Engineer: The target is a bacterial tyrosine protein phosphatase.

Target sequence: MTTHVYWVEGPWLGRLAISPRPRGGDWLEDEVRSWQHAGLDVVVSLLTSDEIAELDLMQEAKLCQNHGLQFVSFPIVDRSVPSSQRNAIEVIKKLDEALTAGKNVIIHCRQGIGRAALIAAALLISSDIDAEAAIQRISTARGVAVPETPEQRKWVKDFVRKLATKLKV

Starting minibinder sequence: QKKSLEELLEEAKDAMEKFAEYAEEDPENKEIAEELEYASSVDKYYNYAMQYPDRFKGSPNFKEAVEAYKRYQAEVERQQQ

Folding the sequences together gives this model.
Amino acid sequence: MTTHVYWVEGPWLGRLAISPRPRGGDWLEDEVRSWQHAGLDVVVSLLTSDEIAELDLMQEAKLCQNHGLQFVSFPIVDRSVPSSQRNAIEVIKKLDEALTAGKNVIIHCRQGIGRAALIAAALLISSDIDAEAAIQRISTARGVAVPETPEQRKWVKDFVRKLATKLKV
Amino acid sequence: QKKSLEELLEEAKDAMEKFAEYAEEDPENKEIAEELEYASSVDKYYNYAMQYPDRFKGSPNFKEAVEAYKRYQAEVERQQQ
Repeated sequence: MTTHVYWVEGPWLGRLAISPRPRGGDWLEDEVRSWQHAGLDVVVSLLTSDEIAELDLMQEAKLCQNHGLQFVSFPIVDRSVPSSQRNAIEVIKKLDEALTAGKNVIIHCRQGIGRAALIAAALLISSDIDAEAAIQRISTARGVAVPETPEQRKWVKDFVRKLATKLKV
Repeated sequence: QKKSLEELLEEAKDAMEKFAEYAEEDPENKEIAEELEYASSVDKYYNYAMQYPDRFKGSPNFKEAVEAYKRYQAEVERQQQ
């Protein structure tokens, strides 16, 4: 009964997945072992510190380390977008390098529909996939329309310009 | 030979997972099944499930989850003496 992993097609040697948050507390190590057995290498949590406490996920980073998984924390306020464009670009570059090197990456938030879709879409856009095509690909993989809010959809569509601004400097 | 606390916890977790899968099969139980999935401990799971005893009283999976929890909790109490 481990949390479902939704694989997103991409052009990397490695594989990308999104999911809802893992079960916490007594079940959290089972979730981490399930990721390990699925061949995941990098776990990205987009949860805030308040959500981590609420969901009993405070041991997630340590359990990942104990099972040989890299843990990346990049908190995004629920139903919102990254607060720093620079930090978001840095995280996306790090994840793109991992995927290109053949590492398998899972990104989770609370439901795997809003915030996780932002980062997954940005990774696809960084690989020259059109923003609408990226959204559609993730929606198909997740089985529901993503992301959750108009602000989040705008952030995804604006990401191409954010990359272009970076390149012109 | 007596089961360890860890073995009893794993048995309770397994029984609760089987019950949660059973509960999800019925659309009328969707909200309850979702709350049970968010329970982060076997104690929280048990307390949520016991708010709905009449809904599940005929379920062998519910009965097994209750009994597995009780075996686990009895050992917790014994070790705390």

Analyst: All structures and binding outcomes here are inferred by computation rather than measured.

Engineer: What does A20K, in the binder's first helix, do?

Analyst: The design ranks lower than the start. Alanine has no consistent contact with the target, and the lysine version cannot be placed reliably, so the contacts leave the loss unexplained.

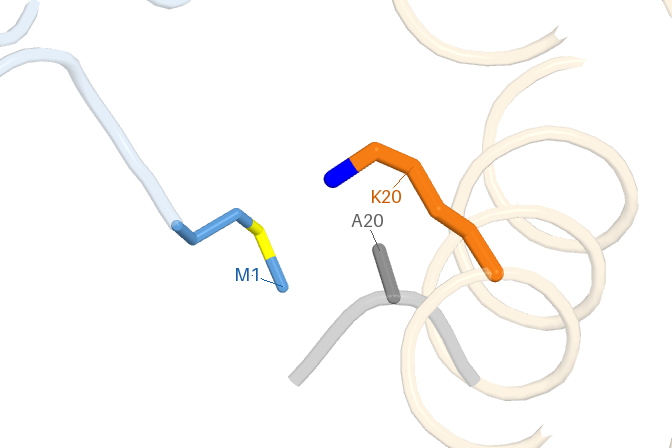
A20K near target M1, with the old side chain in gray, the new one in orange and target residues in blue. Each close-up shows one of several predicted models, with close polar atoms joined by dashes; only those that persist from model to model count as bonds in the text.

Engineer: What about L9V and K13L, in the same helix?

Analyst: Predicted binding is weaker. Binder L9 only grazes target D26, but K13 hydrogen-bonds to that residue's backbone, rests against target D26 and W27, and forms a salt bridge with target D30. The new binding geometry is uncertain. Leucine cannot make those polar bonds, a plausible cause, though the edits are not separated.

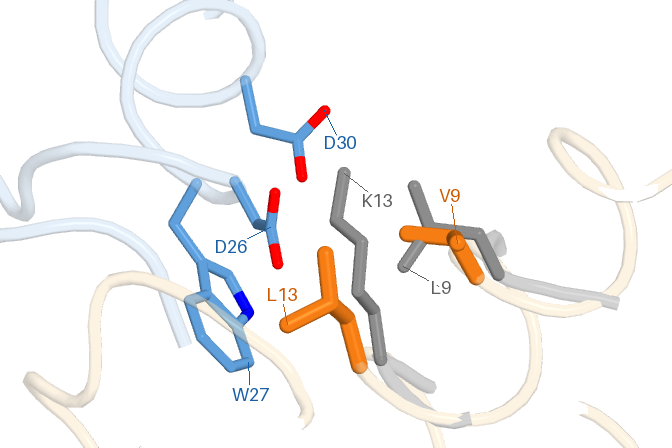
K13L and L9V overlaid on the earlier design's pose, beside target D26, W27 and D30.

Engineer: And K13E and E17K, with E37V in helix 2 and Y46F in helix 3?

Analyst: That is a predicted loss, with no dependable placement. Binder E17 pairs with target R23 and hydrogen-bonds to target W27. Reversing the charges at 13 and 17 could turn attraction to target D30 and R23 into repulsion. Binder E37 only brushes R23 and Y46 has no stable contact, but their edits may contribute.

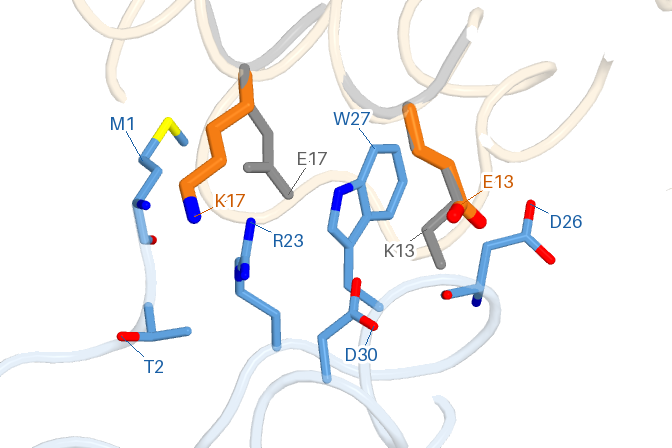
K13E and E17K superimposed on the earlier pose, with target R23, D26, W27 and D30.

Engineer: How does K13L fare alongside E17H?

Analyst: It is predicted to bind worse, so the start remains the running best. Leucine is uncharged and histidine mostly neutral, which probably forfeits the salt bridges to target D30 and R23. The modelled complex is too uncertain to confirm that.

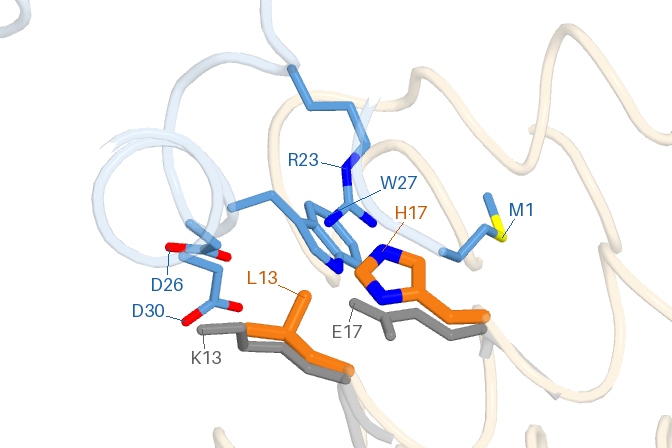
E17H and K13L laid over the earlier pose, near target R23, W27 and D30.

Engineer: What happens with E17D alone?

Analyst: Predicted binding is stronger, and this becomes the running best. Aspartate keeps the salt bridge to target R23 and the hydrogen bond to target W27, and adds a hydrogen bond to the backbone of target M1. The same charge on a side chain one carbon shorter seems to fit this spot better.

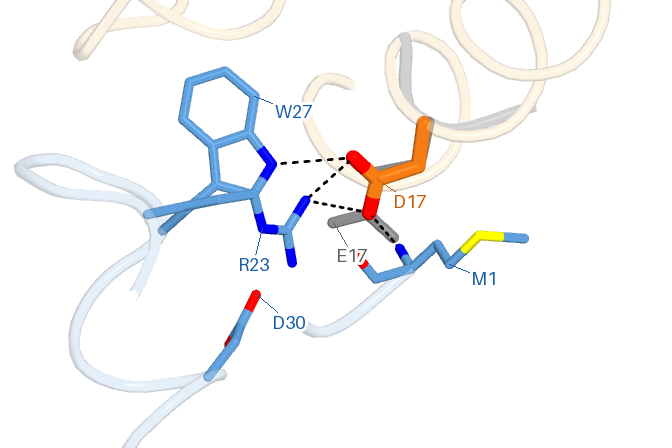
E17D among target M1, R23, W27 and D30.

Engineer: Building on that, what do M16L in helix 1 and S40D in the loop after helix 2 give?

Analyst: A large predicted loss, and no trustworthy arrangement. Binder M16 lies against target W27. Binder S40 nestles against target G24 and D56, hydrogen-bonds to D56, and bonds backbone to backbone with target D26. An aspartate there might be repelled by those acids, while branched leucine might fit W27 less well than flexible methionine.

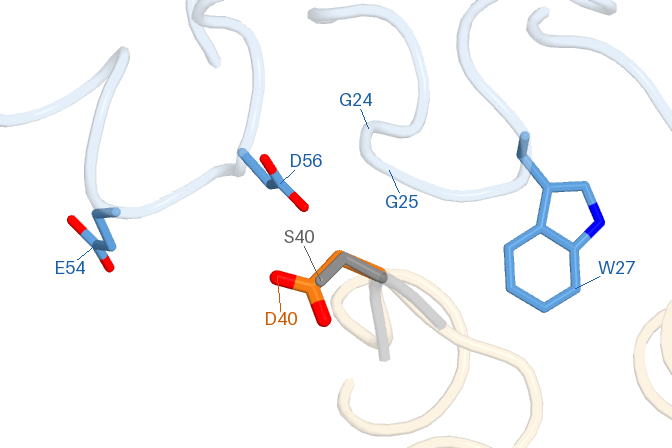
S40D with target G24, G25, W27, E54 and D56.

Engineer: How about E10D in helix 1 with A39P in that loop?

Analyst: The pair is inferior by the score, and its position on the target is unclear. Binder E10 sits near the like charge of target D30, which aspartate would not remedy. Binder A39 hardly meets target W27, but proline restricts the backbone and could distort the loop beside binder S40.

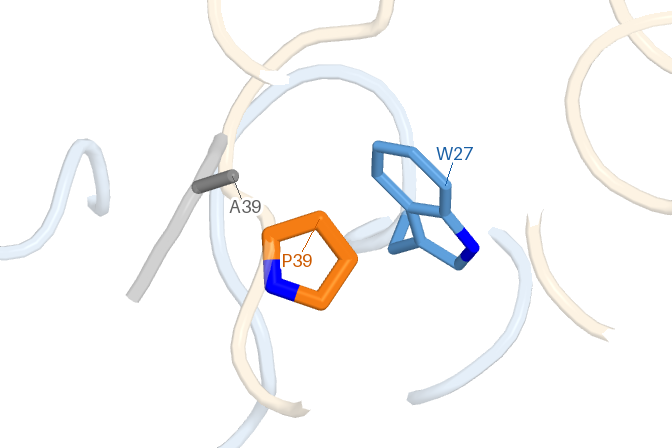
A39P beside target W27.

Engineer: And A39Q with Q73K, in helix 4?

Analyst: This design ranks far higher, and both edits are carried forward. Glutamine only skims target W27, as alanine does, and neither residue at binder position 73 has a lasting target contact. The contacts do not explain the gain or show which edit supplies it.

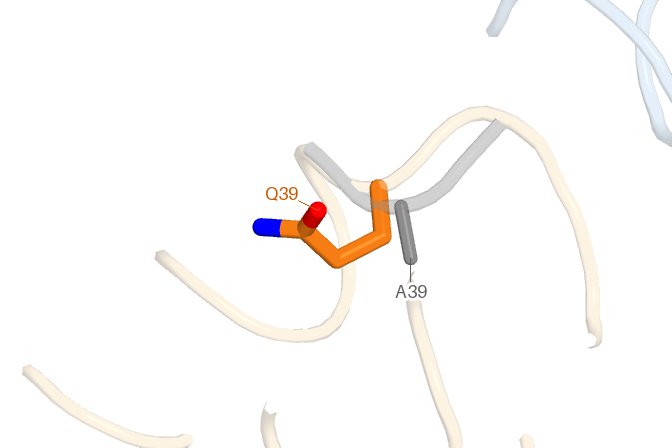
A39Q, with no target residue close enough to draw.

Engineer: What does Y45H do in helix 3?

Analyst: Predicted binding is essentially unchanged, and the running best stays as it is. Tyrosine's glancing contact with target W27 disappears with histidine, suggesting that it contributes little.

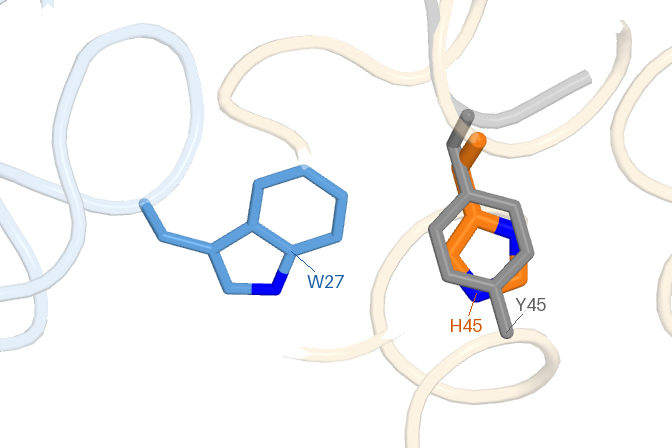
Y45H with target W27.

Engineer: Suppose Y45H comes with E37I, M50Q in helix 3 and R55K in the following loop?

Analyst: That gives a predicted gain, and all four edits join the running best. Binder E37 only brushes target M1, R21 and R23, whereas isoleucine settles against M1 and R23 and hydrogen-bonds to R23 through its backbone. Binder Y38 also gains packing against R23. A nonpolar side chain plausibly suits methionine and the hydrocarbon stretch of arginine. The other new residues make no steady target contact, but E37I is not tested alone.

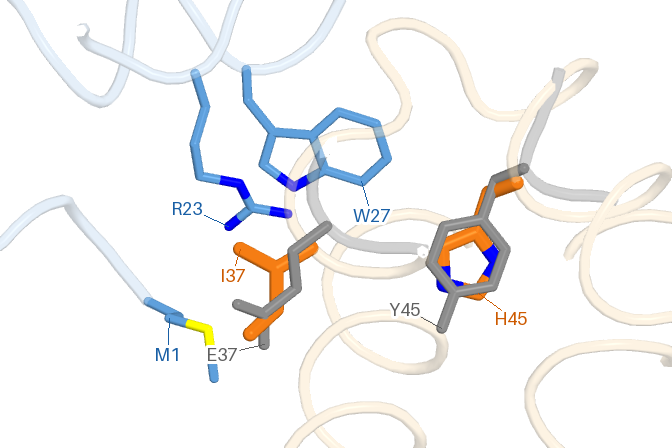
E37I and Y45H with target M1, R23 and W27.

Engineer: What comes of E10W, K13E and D17N, plus V42K in helix 3?

Analyst: Predicted binding is much weaker, with no reliable complex. K13E would bring a negative charge to target D30, and D17N removes the charge that pairs with target R23. Binder V42 bonds to target D26 through its backbone, which lysine could in principle retain. Its share of the loss, like that of the bulky tryptophan, is unknown.

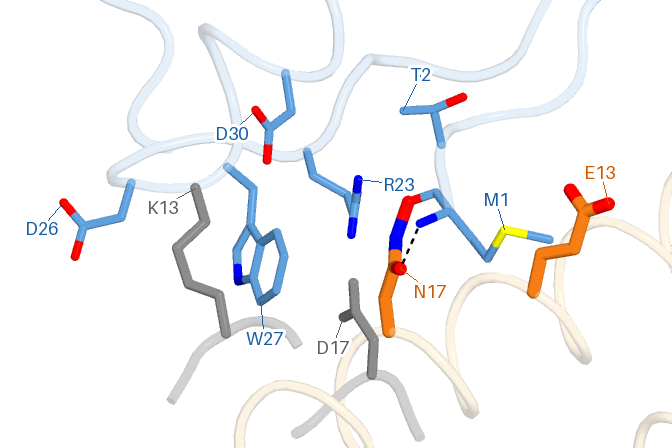
D17N and K13E near target M1, R23, D26, W27 and D30.

Engineer: What about D17E with Y38K in helix 2?

Analyst: The design ranks far lower. Glutamate still reaches target M1 and W27, but loses the salt bridge to target R23 and approaches the negative charge of target D30. Binder Y38 lies against target R21 and R23, while lysine scarcely reaches R21, perhaps because their positive charges repel. Binder M16 also loses its packing on W27. Either edit could account for much of this.

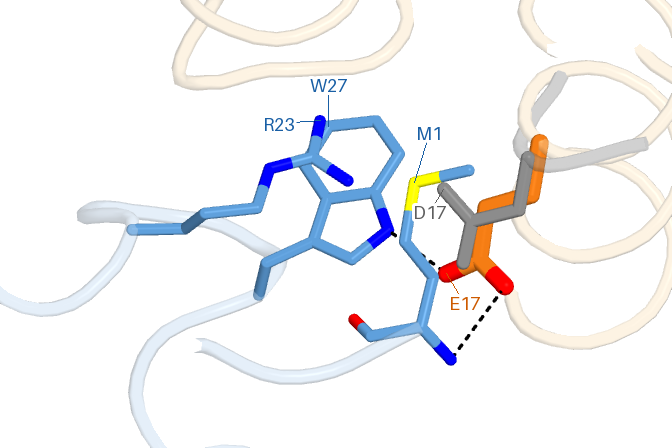
D17E beside target M1, R23 and W27.

Engineer: And L9F, E10R and M16Q in helix 1, with S41I in the loop?

Analyst: That combination is predicted to bind far worse, and its geometry is unresolved. Arginine might be expected to suit target D30, but any benefit is outweighed. Polar glutamine may replace methionine poorly against target W27. Binder L9 and S41 lightly touch target D26, so larger residues could crowd it.

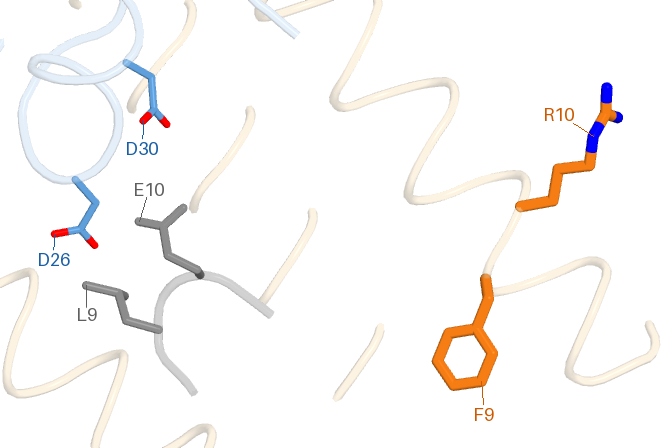
E10R and L9F overlaid on the earlier pose, near target D26 and D30.

Engineer: How do E10G and I37Y fare?

Analyst: They are superior by the score, and both enter the running best. Glycine removes the negative charge near target D30. Tyrosine spreads across target M1, T2, T3 and R23, hydrogen-bonding to the backbones of T2 and T3 and to the side chains of T3 and R23. Binder Y38 gains a hydrogen bond to the backbone of target R21, although those from binder D17 to target M1 and binder S40 to target D56 are lost. Reduced repulsion and a ring that offers both packing and a hydroxyl may each help.

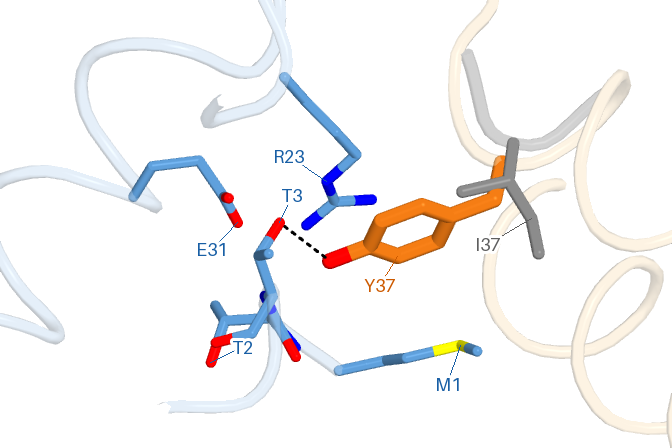
I37Y with target M1, T2, T3, R23 and E31.

Engineer: What follows from D17G, S40Y and V42I, with E34N in helix 2?

Analyst: A large predicted loss. Glycine gives up the salt bridge to target R23 and the hydrogen bond to target W27. Tyrosine at 40 keeps the backbone bond to target D26 and contact with target D56, but no longer rests on target G24. Isoleucine preserves valine's contacts, and E34N drops only a faint touch on target Q111. D17G looks the likeliest cause, though it is not isolated.

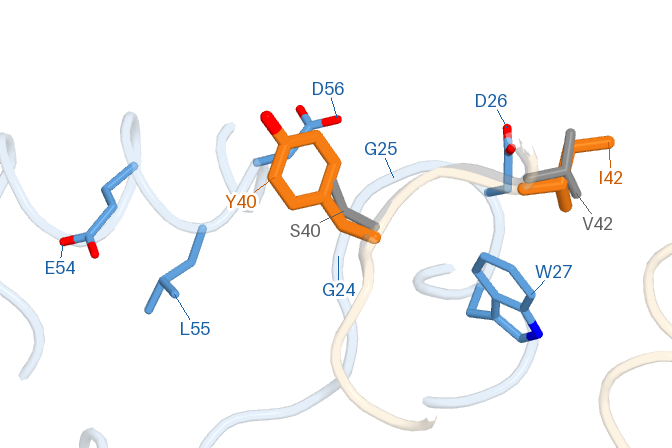
S40Y and V42I among target G24, D26, W27 and D56.

Engineer: What about K13P by itself?

Analyst: It ranks far lower and cannot be positioned with confidence. Proline lacks the charged, extended side chain that engages target D26, W27 and D30. It also tends to break helices, so lost contacts and a distorted helix 1 are both plausible.

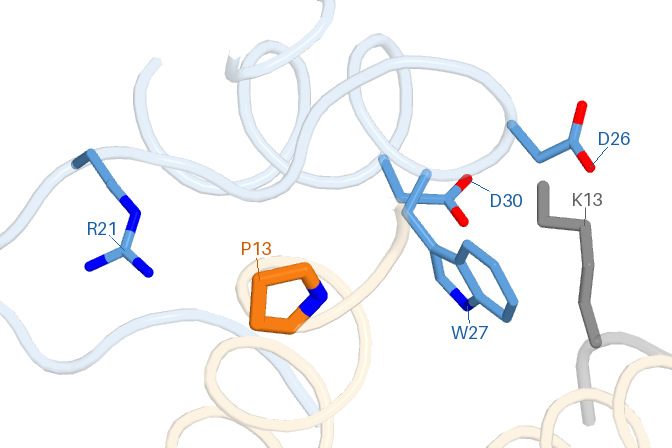
K13P superimposed on the earlier pose, with target R21, D26, W27 and D30.

Engineer: And L9E, Y37Q and Y38F, with V76L in helix 4?

Analyst: Predicted binding is far weaker, without a dependable structure to explain it. Glutamine lacks the ring that covers target M1 through T3, and phenylalanine lacks the hydroxyl that may bond to the backbone of target R21. L9E could put an acid beside target D26. Binder V76 has no regular target contact, so any effect there is probably indirect.

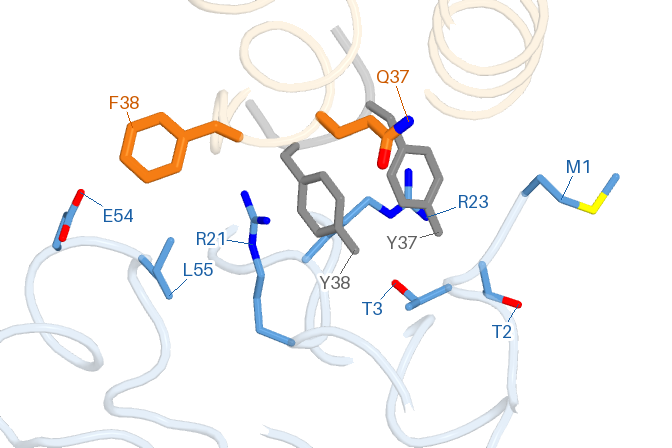
Y37Q and Y38F near target M1, T2, T3, R21 and R23.

Engineer: What do L9V and S41A do together?

Analyst: The design is far inferior by the score, and its placement is uncertain. Both original residues only graze target D26, with S41 also brushing target W27, so the contacts do not account for so large a loss. A change in helix or loop shape is possible.

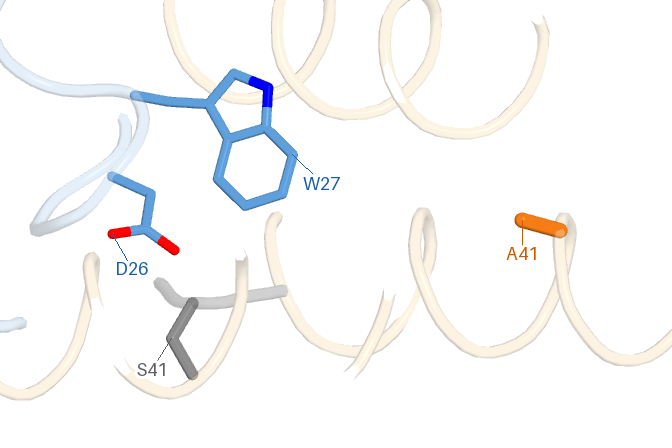
S41A laid over the earlier pose, beside target D26 and W27.

Engineer: Which design is best overall?

Analyst: The one carrying E10G, E17D, E37Y, A39Q, Y45H, M50Q, R55K and Q73K. It ranks far higher than the start, and its interface is predicted with confidence.

Final sequence: QKKSLEELLGEAKDAMDKFAEYAEEDPENKEIAEELYYQSSVDKHYNYAQQYPDKFKGSPNFKEAVEAYKRYKAEVERQQQ

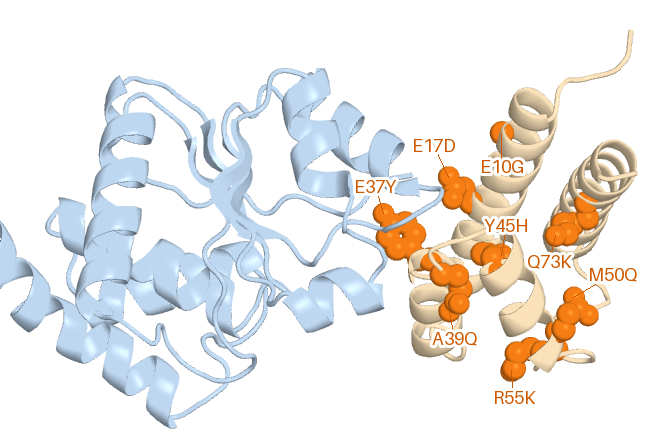
The whole final complex, with the target in pale blue, the binder in pale orange and side chains that differ from the start as orange spheres.

Engineer: What does this target want from a binder?

Analyst: On helix 1, the predictions favor complementary charges: lysine at 13 for target D26 and D30, and a short acid at 17 for target R23 and W27. Binder K13, M16 and V42 supply packing around that tryptophan. On helix 2, they favor tyrosines at 37 and 38, combining ring packing with hydrogen bonds across target M1 through T3, R21 and R23. In the loop, a small serine at 40 fits against target G24 and D56, while the backbones of binder 40 and 42 hold target D26.

The predictions argue against proline at 13 and, less directly because those edits come in groups, against removing or reversing the charges at 13 and 17, replacing the tyrosines, or placing acids near target D30 and D56. They also favor keeping binder L9, M16 and S41, since every design that alters them ranks lower, and retaining Q39 and K73 together, although their contacts do not reveal why.